Researcher: An arginine projects from a helix at the site of interest on our target, a bacterial HAD family phosphatase, with loops on either side.

The target sequence is: MIEAVIFDMDGLMVDTESFYTQAITEVANKRGREFTLKLKQEMMGRQGIESMTIFKEQLELEETPLELLEERSKIFGGLLNASRIEPLPGLLKLLDELRKEGIRRAIASSSKRCWIEIIVSRFGLDGEFEVIVSGDDVRYGKPDPEIYLLTARRLGLSPENCLVLEDAPVGVIAAKKAGMYCIVCPNQFSQGLDFSLADTVVNSLEDVTLNLITNLTES

The starting minibinder, 66 residues long, is: MTPEEAERLMERFLRESLGAGKTLEEILDQLEAIMIAAKNAGDHPLHEAAYAVWQRVFARDERERQ

Modelled complex:
Amino acid sequence: MIEAVIFDMDGLMVDTESFYTQAITEVANKRGREFTLKLKQEMMGRQGIESMTIFKEQLELEETPLELLEERSKIFGGLLNASRIEPLPGLLKLLDELRKEGIRRAIASSSKRCWIEIIVSRFGLDGEFEVIVSGDDVRYGKPDPEIYLLTARRLGLSPENCLVLEDAPVGVIAAKKAGMYCIVCPNQFSQGLDFSLADTVVNSLEDVTLNLITNLTES
Amino acid sequence: MTPEEAERLMERFLRESLGAGKTLEEILDQLEAIMIAAKNAGDHPLHEAAYAVWQRVFARDERERQ
Repeated sequence: MIEAVIFDMDGLMVDTESFYTQAITEVANKRGREFTLKLKQEMMGRQGIESMTIFKEQLELEETPLELLEERSKIFGGLLNASRIEPLPGLLKLLDELRKEGIRRAIASSSKRCWIEIIVSRFGLDGEFEVIVSGDDVRYGKPDPEIYLLTARRLGLSPENCLVLEDAPVGVIAAKKAGMYCIVCPNQFSQGLDFSLADTVVNSLEDVTLNLITNLTES
Repeated sequence: MTPEEAERLMERFLRESLGAGKTLEEILDQLEAIMIAAKNAGDHPLHEAAYAVWQRVFARDERERQ
């Protein structure tokens, strides 16, 4: 029986992947390089330093991954502050349905805690998530299961009673390595990638219903 | 520290903790504190060893609660 739903944030609850793409594109363009969808897809869902290591190596840049991460984070922060952000379709309805059914809610995100808290507050969701685990809380990023195992530990739940909602292949791998159920909702950047490990693929959070969740455990 | 030293340290920690009658929950709390301290100190071998033991204890705790 599913007792908790663990939300990834970037590209699932909110379209922050567009802001990350815009920031990383700017970093690449300043150095006369092109930022491609293929490179974006290799970087998606990972911790920032690992993501920027891939970026540095593929584009053969001189800067360290930390220098590149700091530059990208500054640009991203500016975009987040200057932009109006909204929950992706279906998020608020799903959260309301889970709360009414007594299904617990948590966030497990590769992002810094400060970004998670800003977004949660802007959506009016303060207090909605019992547990928030950030990239700051773990040594190993997705696809390592650490973030999801830590989330289950803090919820006091067995992984088999947890459902992860994800948008990226590394997140699906992390959830399944943690022994959890995983529904994937691909975003514009992760369409067409390999989600064969996910228990279910949906086109929108609007399609994540209590019946769908209940049916995951009937097999 | 070296990976081998870290592995021996964390295996000894687990053996002694179980021998002292600590609950699995107490052991998990202590391992998490060790993981945080190792991460903050940049002691990657210690974090890896503590995390490996943490995963084993977590799996055992889940089985015993069923």

How are its variants judged?

Modeller: Every effect comes from comparing how modelled interfaces score, so structures and outcomes alike are computed rather than measured. Each variant is set against the parent, the best design so far.

Researcher: What does E25D do, in the binder's second helix?

Modeller: It leaves predicted binding about the same, so the starting design remains the parent. The substitution shortens the side chain and keeps its negative charge. Neither design can be placed reliably on the target, so there are no contacts to compare.

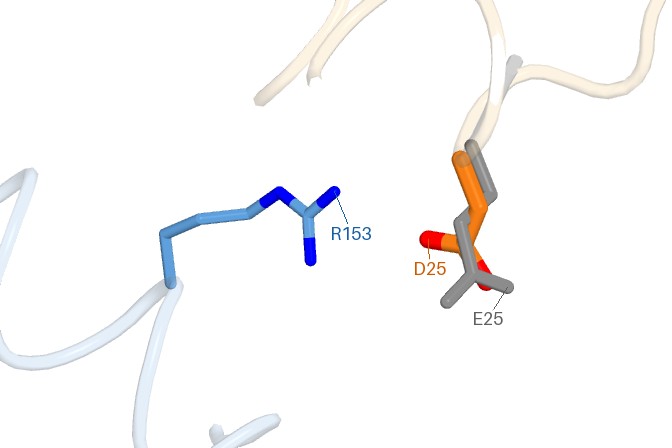
E25D near the target's Arg153, with the old side chain in gray, the new one in orange and target residues in blue. Throughout, dashed lines are the polar contacts of just the one model drawn; the discussion ignores those that don't recur across predictions.

Researcher: And E62L, in the third helix?

Modeller: That is expected to enhance affinity greatly, and the variant becomes the parent. The binder now takes a definite position, with its Leu62 resting against Ser158 in a target loop. A plausible reading is that leucine tolerates being covered there, whereas glutamate would pay to shed water from its charge.

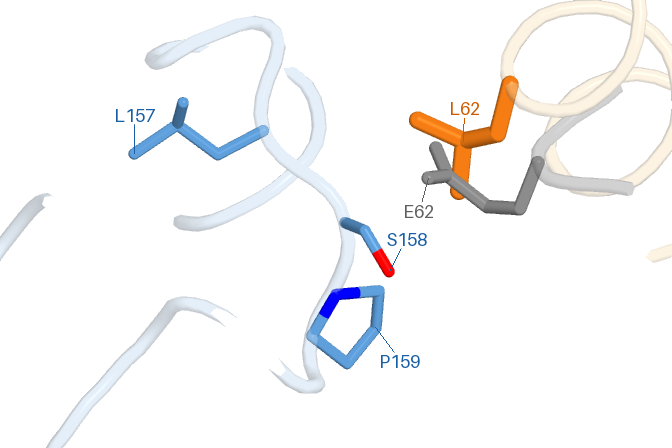
E62L beside the target's Leu157, Ser158 and Pro159.

Researcher: With Leu62 in place, how does Q55E fare on the same helix?

Modeller: It comes out behind in the prediction, so Gln55 stays. The binder's glutamine lies against the target's Leu149, while glutamate only grazes it. The two have nearly the same shape, which suggests that the charge is unwelcome beside this hydrophobic residue.

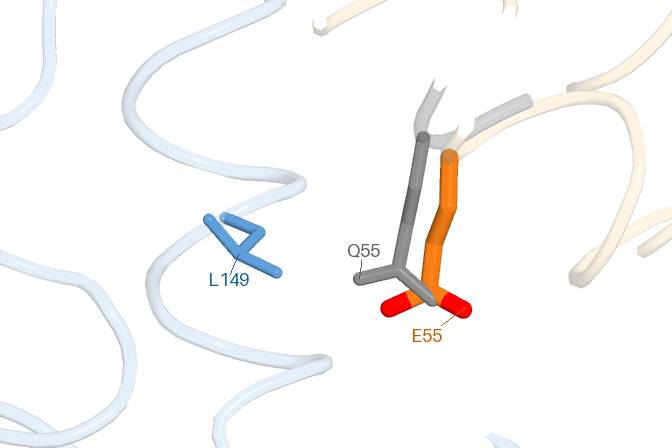
Q55E next to the target's Leu149.

Researcher: What about the reverse exchange in the second helix, E32Q?

Modeller: It is predicted to diminish binding sharply and is dropped. The parent's Glu32 leans on the target's Leu150 and forms a salt bridge with Arg153, the arginine you mention. With glutamine, the model cannot settle on a placement for the binder. An amide can still form hydrogen bonds, so the negative charge is probably what matters.

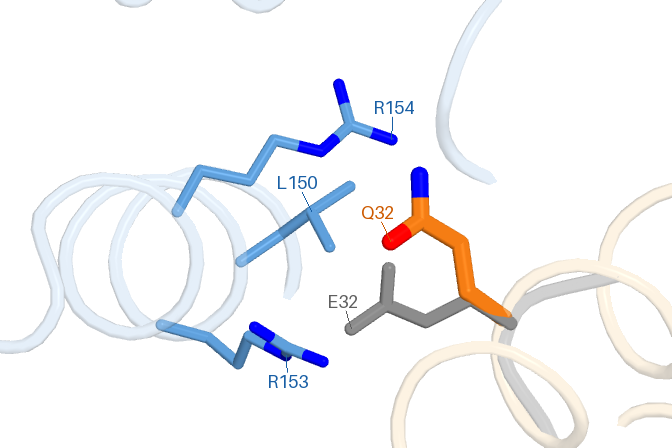
E32Q overlaid on the parent's pose, with the target's Leu150, Arg153 and Arg154.

Researcher: Back at binder position 25, what happens with E25S?

Modeller: This variant is superior by the score and becomes the parent. Glu25 makes only a backbone hydrogen bond with the target's Arg153. Ser25 keeps it and adds another hydrogen bond to the same residue, so its short hydroxyl seems well placed. E25D belongs to a background without Leu62, which makes it a poor guide to how aspartate would compare here.

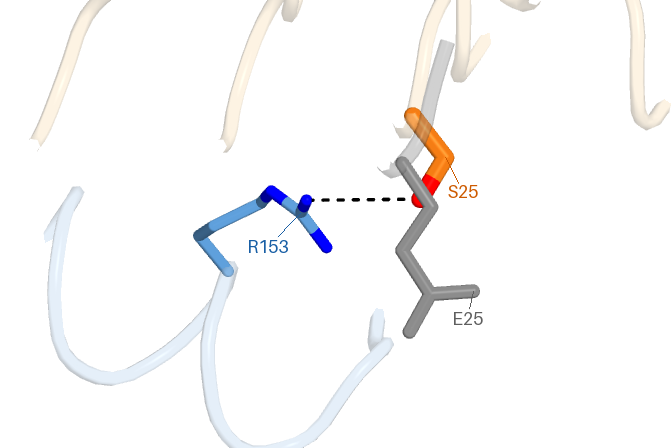
E25S alongside the target's Arg153.

Researcher: How about L28W, a turn along that helix?

Modeller: It is expected to hurt badly, and Leu28 is retained. That binder leucine sits against the target's Arg153, whereas the tryptophan variant has no dependable bound arrangement. Tryptophan often stacks well on arginine, but here the large ring may simply lack room.

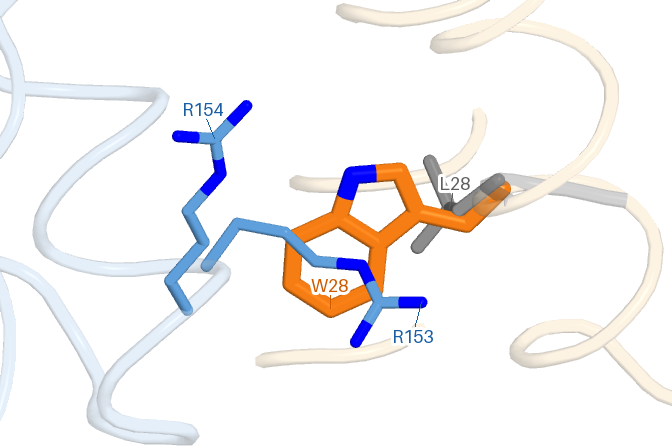
L28W superimposed on the parent's pose, near the target's Arg153 and Arg154.

Researcher: What does H47Y do in the third helix?

Modeller: The prediction is essentially level, so the parent keeps His47. That histidine contacts the target's Arg139 and Tyr140 and hydrogen bonds to Glu146. Tyrosine does all this, packs against Glu146 too, and adds a hydrogen bond to the Arg139 backbone. Elsewhere, though, the binder's Glu32 loses its packing with the target's Leu150, and the binder's Lys39 loses its packing with Arg139. The gains and losses appear to cancel.

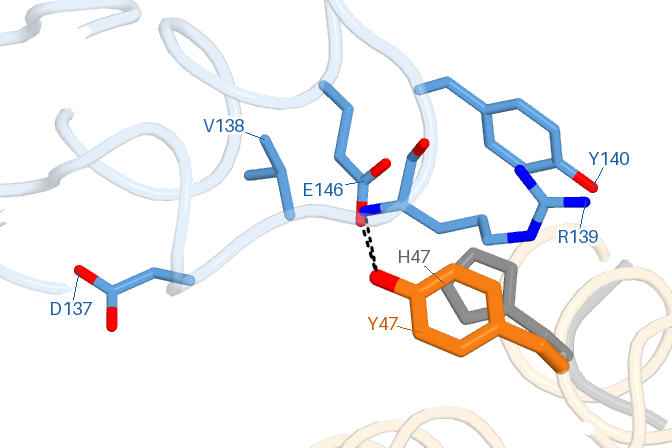
H47Y among the target's Asp137, Val138, Arg139, Tyr140 and Glu146.

Researcher: And R65V, near the binder's C terminus?

Modeller: That substitution is expected to reduce affinity substantially and is not kept. The binder's Arg65 hydrogen bonds to the backbone of Gly156 in a target loop, while valine makes no lasting contact with the target. Valine is short and has no side-chain donor, so it probably removes an anchor at this end of the interface.

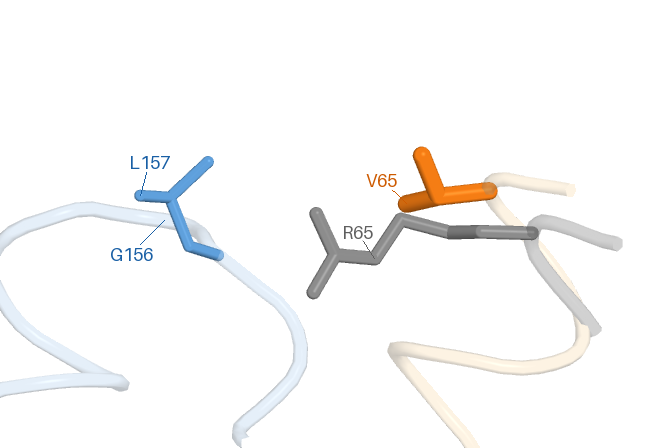
R65V by the target's Gly156 and Leu157.

Researcher: What comes of E48D, earlier in the third helix?

Modeller: It is predicted to boost binding, and joins Ser25 and Leu62 in the parent. Glu48 has a hydrogen bond to the target's Tyr140. Asp48 preserves it, nestles against that tyrosine and forms a salt bridge with the target's Arg139. Since the charge is unchanged, the benefit likely comes from the shorter side chain holding its carboxylate where both loop residues can engage it.

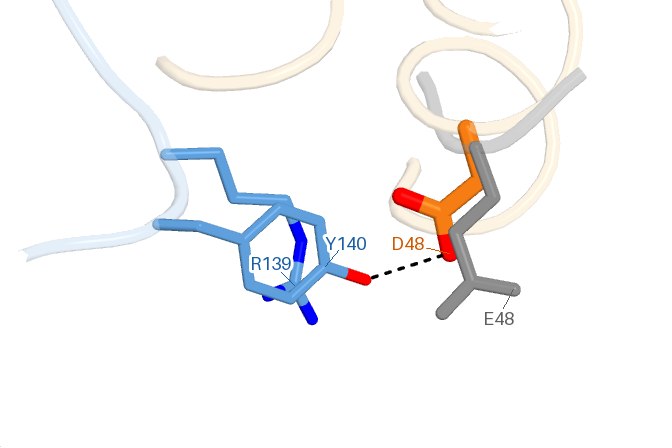
E48D with the target's Arg139 and Tyr140.

Researcher: How does L62K compare with that parent?

Modeller: It falls far behind in the prediction, so Leu62 stays. Lysine still touches the target's Ser158 and adds packing and a salt bridge with its Glu160. The binder's Gln55 and Phe58 even gain contact with the target's Leu149. These contacts do not explain the result. Both charged residues at this position do much worse than leucine, so a cost of burying charge is one possibility.

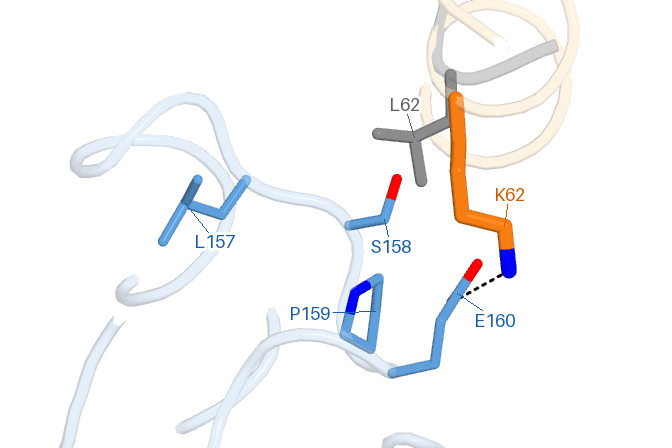
L62K beside the target's Leu157, Ser158, Pro159 and Glu160.

Researcher: Returning to binder position 47, what about H47D?

Modeller: The variant is markedly inferior by the score and is set aside. His47 lies against the target's Arg139 and Tyr140 and bonds to Glu146, but with aspartate the whole binder's placement becomes uncertain. Since tyrosine is tolerated, the position seems to suit a ring that can donate a hydrogen bond. Aspartate offers neither feature and may repel Glu146.

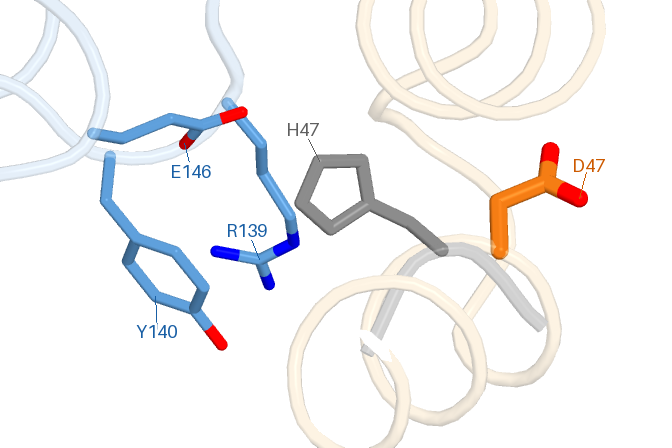
H47D overlaid on the parent's pose, with the target's Arg139, Tyr140 and Glu146.

Researcher: And K39Y, in the second helix?

Modeller: It is expected to reduce affinity a great deal, so Lys39 remains. This binder lysine hydrogen bonds to the backbone of the target's Asp136 and runs along Val138 and Arg139. The tyrosine variant yields no trustworthy complex. A rigid ring presumably cannot follow the path of a flexible chain tipped with an amine.

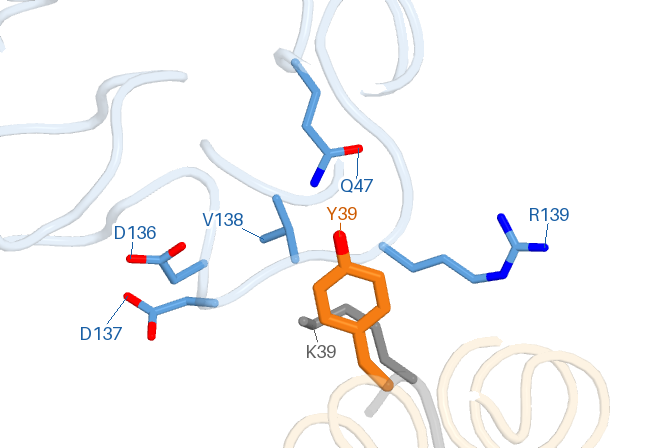
K39Y near the target's Gln47, Asp136, Asp137, Val138 and Arg139.

Researcher: What is the effect of D29G, on the same helix?

Modeller: It is expected to hurt, and the parent is unchanged. The binder's Asp29 forms a salt bridge with the target's Arg153, which glycine hardly reaches. The binder's Gln55 picks up contact with the target's Leu149, evidently without making up the difference. The missing charge pair is the likely cause, and glycine may also loosen the helix.

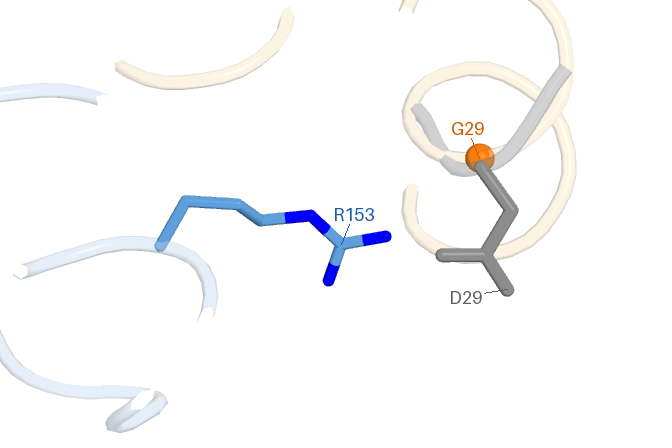
D29G next to the target's Arg153.

Researcher: How does W54Q fare, in the middle of the third helix?

Modeller: Binding is predicted to diminish severely, so Trp54 is kept. Its indole spreads across Leu149, Leu150 and Arg153 on the target helix. With glutamine, the model no longer docks the binder convincingly. A smaller, polar side chain probably cannot cover that largely nonpolar patch.

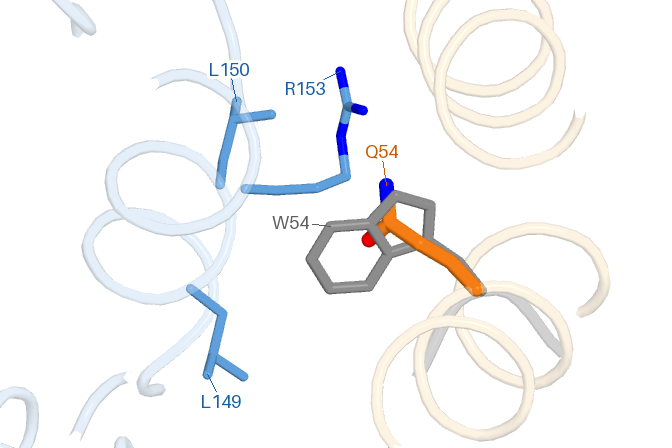
W54Q with the target's Leu149, Leu150 and Arg153.

Researcher: And D48M?

Modeller: It comes out far behind in the prediction, and Asp48 stays. Methionine merely brushes the target's Tyr140, giving up the hydrogen bond and close packing there as well as the salt bridge to Arg139. Together with E48D, this suggests that the position needs a carboxylate, preferably on a short side chain.

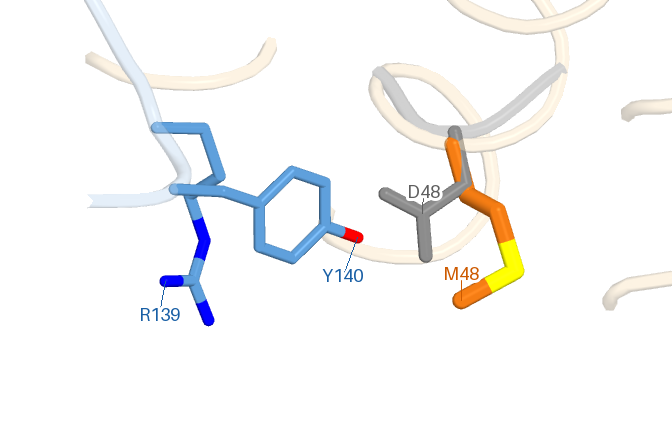
D48M by the target's Arg139 and Tyr140.

Researcher: Which design is best overall?

Modeller: The one carrying E25S, E48D and E62L. It comes out far ahead of the start in the prediction, and its interface is modelled with confidence.

Its sequence is: MTPEEAERLMERFLRESLGAGKTLSEILDQLEAIMIAAKNAGDHPLHDAAYAVWQRVFARDLRERQ

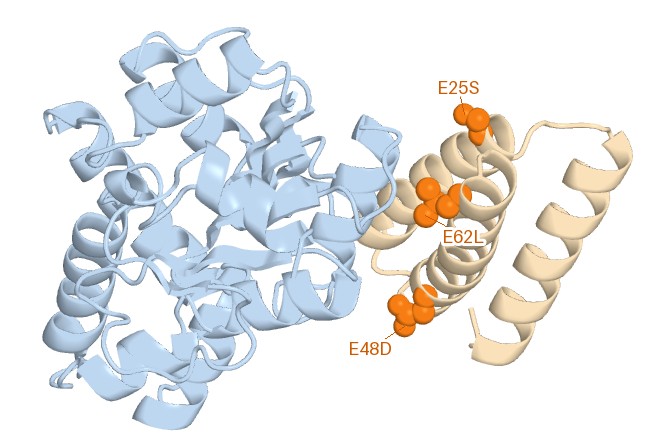
The whole final complex, with the target in pale blue, the binder in pale orange and the side chains from E25S, E48D and E62L as orange spheres.

Researcher: What does this target want from a binder?

Modeller: The predictions favor two helices that together surround the target's Arg153. On the binder, that means acids at 29 and 32 for salt bridges, a small hydrogen-bonding serine at 25, and Leu28, Trp54 and Phe58 for packing, with Trp54 also covering the target's Leu149 and Leu150.

Around the target's Arg139 and Tyr140, they favor lysine at binder position 39, histidine or tyrosine at 47, and aspartate at 48. The binder's His44 and Tyr51 also contact this region, though no variant tests them or Phe58. At the other end, the binder's nonpolar Leu62 and long, hydrogen-bonding Arg65 meet the target loop containing Gly156 and Ser158.

The predictions argue against removing the binder's acids at 29, 32 or 48, adding one at 47 or 55, or placing a charge at 62. They also disfavor bulky rings at 28 and 39 and smaller side chains at 54 and 65. Extra contacts alone do not ensure better predicted binding, so each substitution needs judging across the whole interface.